Interviewer: The starting design is a 72-residue minibinder against a polyketide cyclase/dehydrase from Paenibacillaceae.

Target: MSTIRKEILIEAPPEQVWDAVSDIGAVHYRLVPGYTENTLVDGYERTLLLPNGGMTREYIVSIDDEERRMAYAVVEGRMPFLHHHASFQVFPHGDNGAKLIWITDFLPTHLAPEIEARIKRGAEVMKETIEAEAKGGVR

Starting binder: QRFVVDARILAAILRRLARLREGREGNFQFTYYEPDDDGRRRRVRVRLHIRIRRVDDRWRVTVSMEVEVRDN

The predicted pose of the binder on its target:
């Protein structure tokens, strides 16, 4: 299957979750600290610098504040994608929480086990990081 | 003024600059970790505007920098 949908329940207001997701230059400290060390933004492109010396370059395809949806595509990195496109979208959940929907489309299909594992771990770290910031912590 | 820049940031900027053509610009944003007086690090957002032009068979590089401080 070349599409992975991950639902992440985050104990933070939807607007705070969206602020973190849409801050494309702050991935390495607002979303996934430890998985990325820095973020270089250049127009609609961003490069994520990884701890092992690697890098991932992405296009920021869309930022929609009204829909609280951001789309991006990996265009260079160590994963041998033929095609990649992903999105985050934030919805209210319960009285004071949010639901972050992360959809990833990719080819070739055989990458699925590794992409799924990375998404699972990334989801855990993003949840923890965003919730910590919402409690008044900024790292 | 002296800056300590992660070599990977420099390499990425240089790779981008190699693709720039005369009259085009690069606008970059990254995090610079500035030491303060008590040895802790402060996160500082840096924006660089870089323009490369050919002038009289030489390359002229203009760099301007804006520093944007955000609450931690």
């Amino acid at each position: 299957m070349s599409t992975i949908r991950k639902e992440i329940l985050i104990e933070a207001p939807p607007e705070q979750v969206w602020d973190a997701v849409s801050d494309i230059g702050a991935v390495h400290y607002r979303l996934v600290p430890g998985y990325t060390e820095n973020t270089l933004v250049d127009g609609y492109e961003r490069t994520l610098l990884l701890p092992n010396g690697g890098m991932t370059r992405e296009y920021i395809v869309s930022i929609d504040d009204e829909e609280r949806r951001m789309a991006y595509a990996v265009v260079e990195g160590r994963m041998p994608f033929l095609h990649h496109h992903a999105s985050f979208q934030v919805f209210p959940h319960g009285d004071n929480g949010a639901k972050l929907i992360w959809i990833t489309d990719f080819l070739p299909t055989h990458l699925a086990p590794e992409i799924e594992a990375r998404i699972k771990r990334g989801a855990e770290v993003m949840k923890e990081t965003i919730e910590a910031e919402a409690k008044g912590g900024v790292r | 003024q002296r800056f300590v820049v992660d070599a990977r940031i420099l390499a990425a900027i240089l790779r981008r600059l190699a693709r720039l053509r005369e009259g085009r610009e690069g606008n970059f944003q990254f995090t610079y970790y500035e030491p303060d007086d008590d040895g802790r690090r402060r996160r500082v957002r840096v924006r660089l505007h870089i323009r490369i032009r050919r002038v009289d068979d030489r390359w002229r590089v203009t760099v301007s920098m804006e520093v944007e401080v955000r609450d931690n």

How does it sit?

Designer: Its first strand pairs with the target's edge strand at V41, while its helix lies across target L40 and L49. Binder R8, R16 and R45 form salt bridges around that patch. All structures and outcomes here are computed predictions, not experimental findings.

Interviewer: Take the binder substitution D56→G, in a loop with no steady target contact. Should I prioritize it?

Designer: No particular reason to; predicted binding is about unchanged. Glycine makes no contact either, and the starting design remains the baseline.

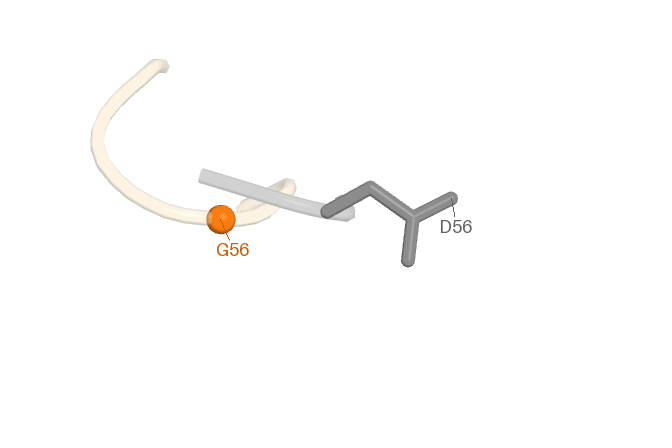
D56→G, with no target residue near enough to draw; close-ups show old side chains gray, new ones orange and target residues blue. Here and below, any dashes link polar atoms that lie close in one sampled model; the discussion ignores those that don't recur across predictions.

Interviewer: Next come A12→L, V69→N and R70→L. A12 grazes target L40; the others have no steady contact. Is weaker binding predicted?

Designer: No, predicted binding improves, and this becomes the baseline. L12 reaches target L40, T47 and M55, L70 rests against target Y29, and N69 stays clear. Added hydrophobic contact probably helps, though this mutant cannot apportion the credit.

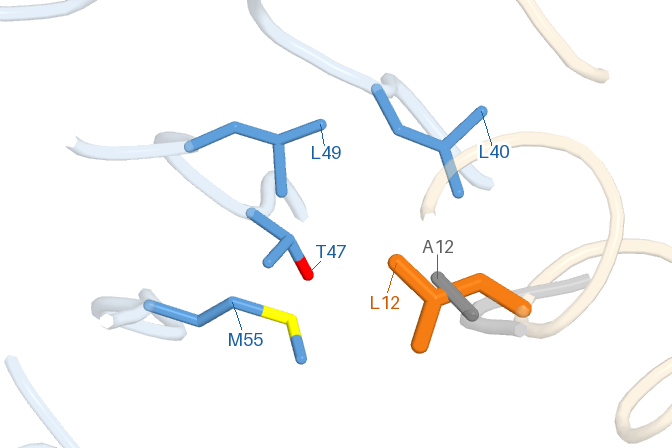
A12→L with target L40, T47, L49 and M55.

Interviewer: Rate E22→D, T31→S and L70→E: helps, hurts or neutral? E22 is off the interface, T31 touches and hydrogen-bonds to target H28, and L70 meets target Y29.

Designer: The set hurts, by prediction. S31 keeps the hydrogen bond but loses the packing, E70 hardly reaches the tyrosine, and D22 contacts nothing. Losing nonpolar contact may explain it.

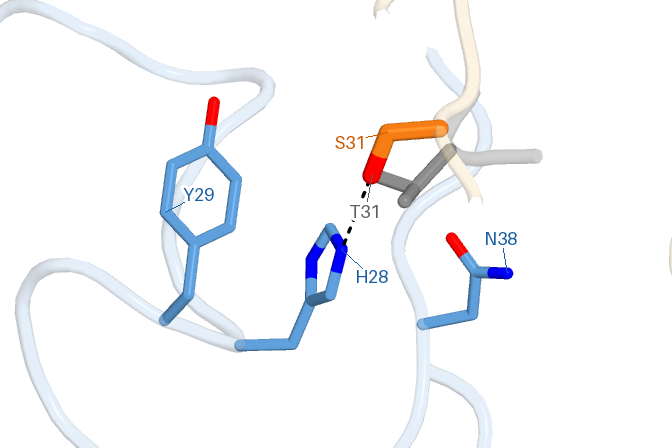
T31→S with target H28, Y29 and N38.

Interviewer: Is Y32→A worth prioritizing? That strand tyrosine has no steady target contact.

Designer: Yes, predicted binding rises, so it joins the baseline. Alanine makes no contact either. Elsewhere, binder R8 gains a hydrogen bond to target G54's backbone and binder Y33 loses one to E37's. The contacts don't clearly explain the gain.

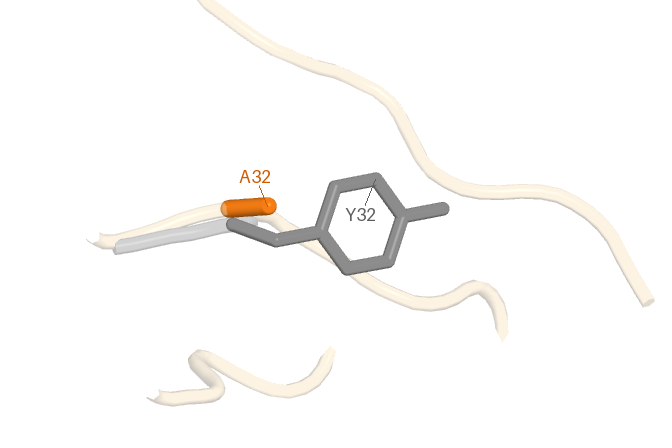
Y32→A, with no target residue near enough to draw.

Interviewer: Now I9→M, I13→M and N27→Q. I9 touches target N38, L40 and L49, I13 touches L40, and N27 skims target V41 through G43. Is this mutant predicted to bind less well?

Designer: Yes, much weaker binding is expected. All three keep the same partners, so the cause is unclear. Flexible methionines may fit this patch less snugly than branched isoleucines.

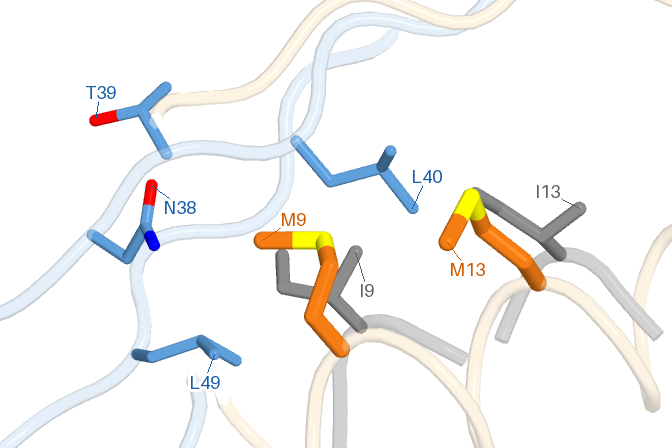
I9→M and I13→M with target N38, T39, L40 and L49.

Interviewer: How do you rate I13→Q, R16→W and Q29→L? I13 leans on target L40, R16 salt-bridges target D42, and Q29 pairs with target V41 through its backbone.

Designer: They are predicted to hurt. Q13 loses the leucine and W16 only brushes the aspartate, while L29 preserves the pairing. The lost packing and charge pair are both plausible causes.

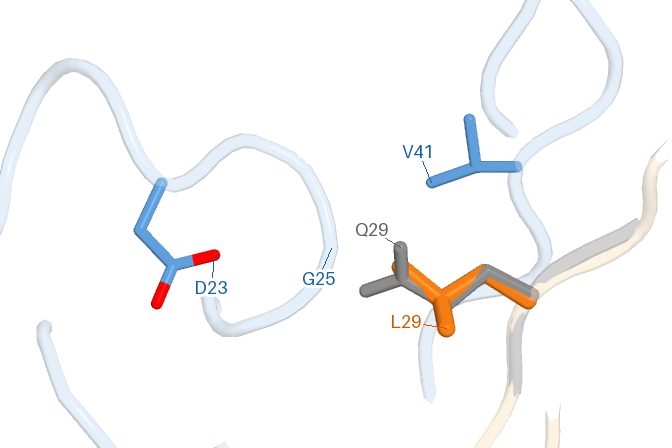
Q29→L with target D23, G25 and V41.

Interviewer: Should I prioritize L12→A alone? The leucine contacts target L40, T47 and M55.

Designer: No, predicted binding falls. Alanine just grazes L40, apparently too short to span the patch. This isolates position 12 and supports leucine's share in the earlier gain.

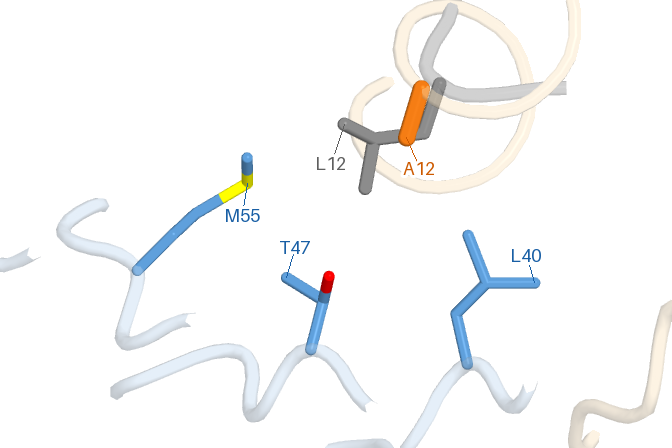
L12→A with target L40, T47 and M55.

Interviewer: Consider Q29→F, T31→Q and R45→K. Q29 meets target V41, T31 meets target H28 and N38, and R45 bonds to target D23 and Y29. Is this expected to be a weaker binder?

Designer: Yes, far weaker in the prediction. F29 and Q31 keep their partners, but K45 loses both the salt bridge and the hydrogen bond. Arginine's longer, forked side chain may be needed, though that substitution isn't isolated.

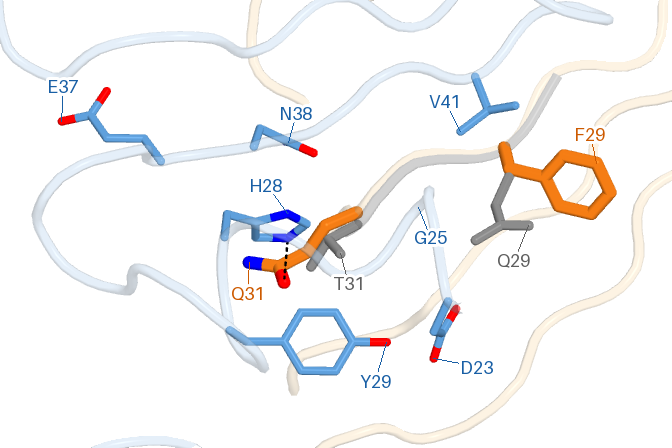
T31→Q and Q29→F with target D23, G25, H28, Y29, E37, N38 and V41.

Interviewer: Does N27→T help, hurt or do neither? N27 only skims target V41, D42 and G43.

Designer: It is predicted to be about neutral. Threonine skims the same residues, so little seems to distinguish the two. The baseline keeps asparagine.

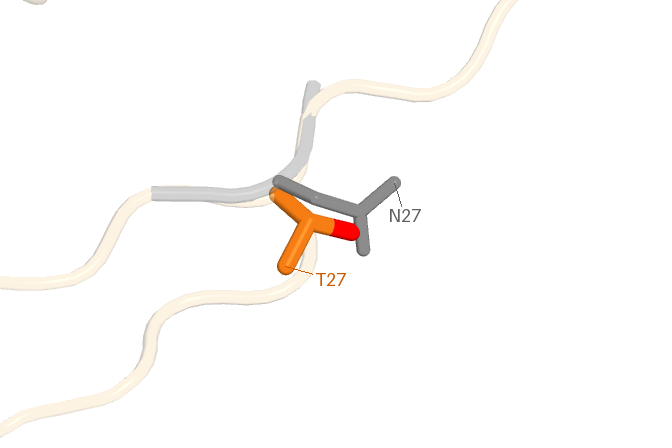
N27→T, with no target residue near enough to draw.

Interviewer: Would you prioritize R8→V, L12→Y and Q29→T? R8 salt-bridges target E37, touches L49 and bonds to the L50 and G54 backbones. L12 covers target L40, T47 and M55, and Q29 meets target V41.

Designer: No, predicted binding falls sharply. V8 retains only L49 and Y12 only L40, while T29 keeps its contacts. The helix probably suffers from losing polar anchors and packing together.

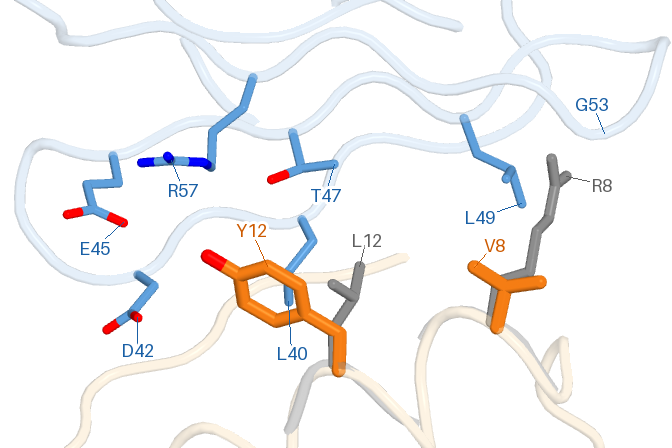
L12→Y and R8→V with target L40, D42, E45, T47, L49, G53 and R57.

Interviewer: Then L14→Q, R24→D and G26→A, none at a position in steady contact with the target. Is weaker binding predicted here?

Designer: No, better binding is expected, and all three enter the baseline. The new residues make no steady contacts, and binder R8 loses its bond to target G54. An effect on the binder's own fold is possible, but the contacts offer no explanation.

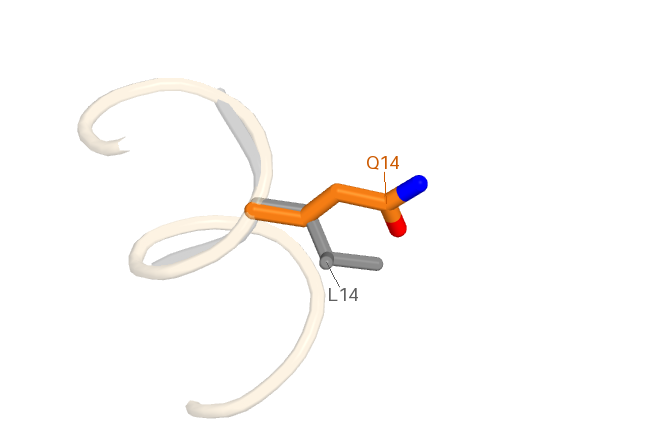
L14→Q, with no target residue near enough to draw.

Interviewer: Rate D6→S, R43→L and D71→V. D6 sits near the like-charged target E37, R43 lies against target Y29, and D71 is free.

Designer: Together they hurt predicted binding. S6 removes the like-charge pairing and V71 stays free, but L43 loses the tyrosine. Binder R8 gains bonds to the target backbone, yet it and L12 both leave target M55. Lost packing may outweigh the gains.

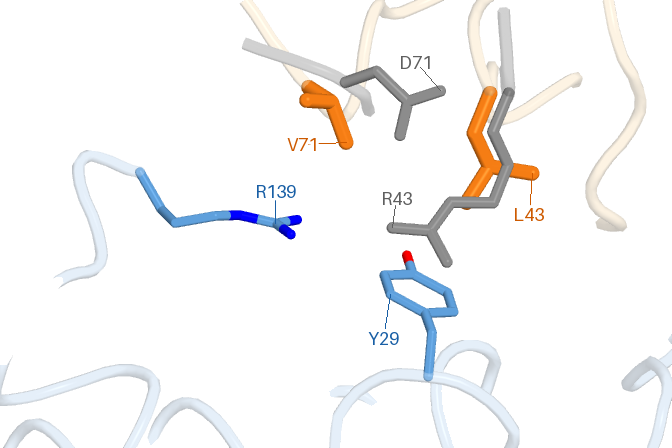
R43→L and D71→V with target Y29 and R139.

Interviewer: Do T31→K, R43→M and L70→H deserve priority? T31 bonds to target H28 and N38; the other two touch target Y29.

Designer: No, predicted binding drops steeply. M43 still touches the tyrosine, but H70 leaves it. K31 trades the H28 hydrogen bond for one to target E37's backbone, and binder E68 loses its salt bridge to target R139. Any of those losses could contribute.

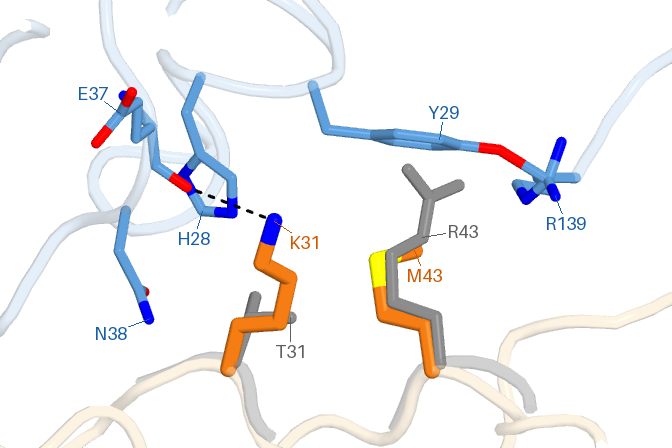
T31→K and R43→M with target H28, Y29, E37, N38 and R139.

Interviewer: F28 lies against target L40 and D42. Is F28→A predicted to bind less well?

Designer: Yes, weaker binding is expected. Alanine makes only glancing contact. Binder I13 and Q29 also lose packing, and binder N27 loses a backbone bond to target G43. The ring seems to brace both helix and strand against the target.

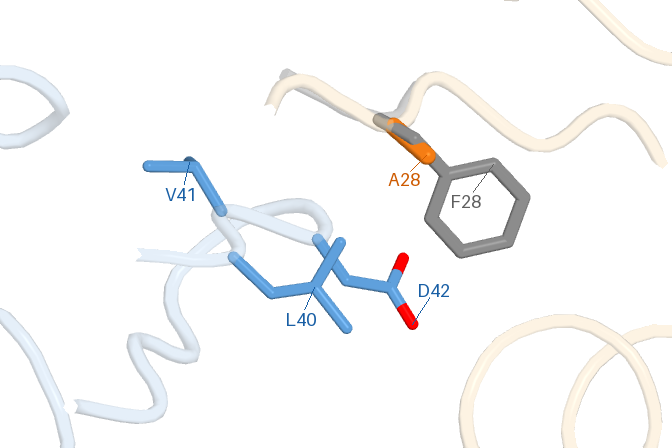
F28→A with target L40, V41 and D42.

Interviewer: How about rating F28→K, Q29→V and L70→M? They currently meet target L40 and D42, V41, and Y29, respectively.

Designer: They hurt badly in the prediction. The mutant has no reliable placement on the target, so I can't describe new contacts. A charge replacing the ring beside target L40 is a plausible cause, but it isn't isolated.

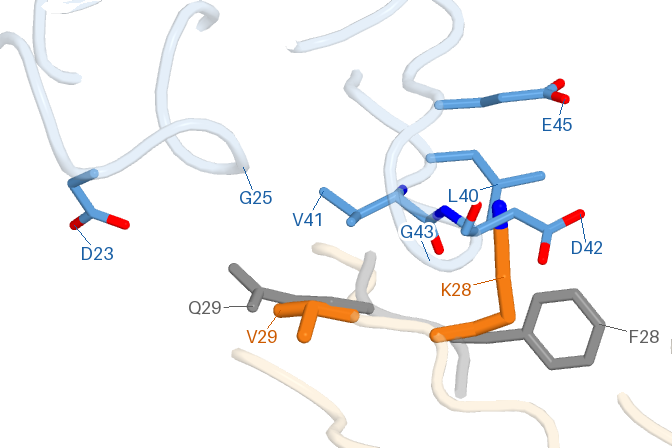
F28→K and Q29→V laid onto the earlier design's pose, with target D23, G25, L40, V41, D42, G43 and E45.

Interviewer: Should I prioritize R16→N? The arginine rests against target D42 and salt-bridges it.

Designer: No, predicted binding falls. Asparagine still hydrogen-bonds to the aspartate, but a short, neutral side chain apparently cannot replace the charge pair and packing.

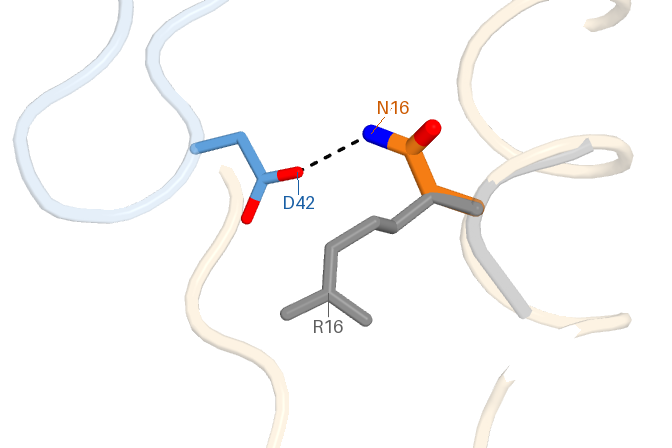
R16→N with target D42.

Interviewer: Which design comes out best?

Designer: The one carrying A12→L, L14→Q, R24→D, G26→A, Y32→A, V69→N and R70→L. It is predicted to bind far better than the start, with a confidently modelled interface.

Its sequence: QRFVVDARILALIQRRLARLREGDEANFQFTAYEPDDDGRRRRVRVRLHIRIRRVDDRWRVTVSMEVENLDN

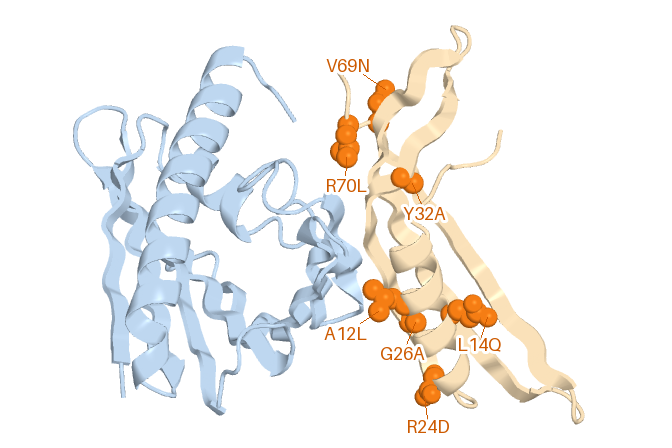
The final complex, with the target pale blue, the binder pale orange and side chains differing from the start as orange spheres.

Interviewer: What does this target want from a binder?

Designer: The predictions favor hydrophobic cover for target L40 from binder I9, L12, I13, F28 and F30, alongside backbone pairing with the target's edge strand. Around it, they favor arginines at binder 8, 16 and 45, facing target E37, D42 and D23. Binder T31 suits target H28, and binder R43 and L70 suit target Y29.

Single substitutions support L12, R16 and F28 most directly; the rest is inferred from contacts or combined changes. The predictions argue against shrinking L12 or F28, removing those arginines, or putting polar side chains against target L40. They also suggest looking beyond the interface, where some gains arise without a clear explanation.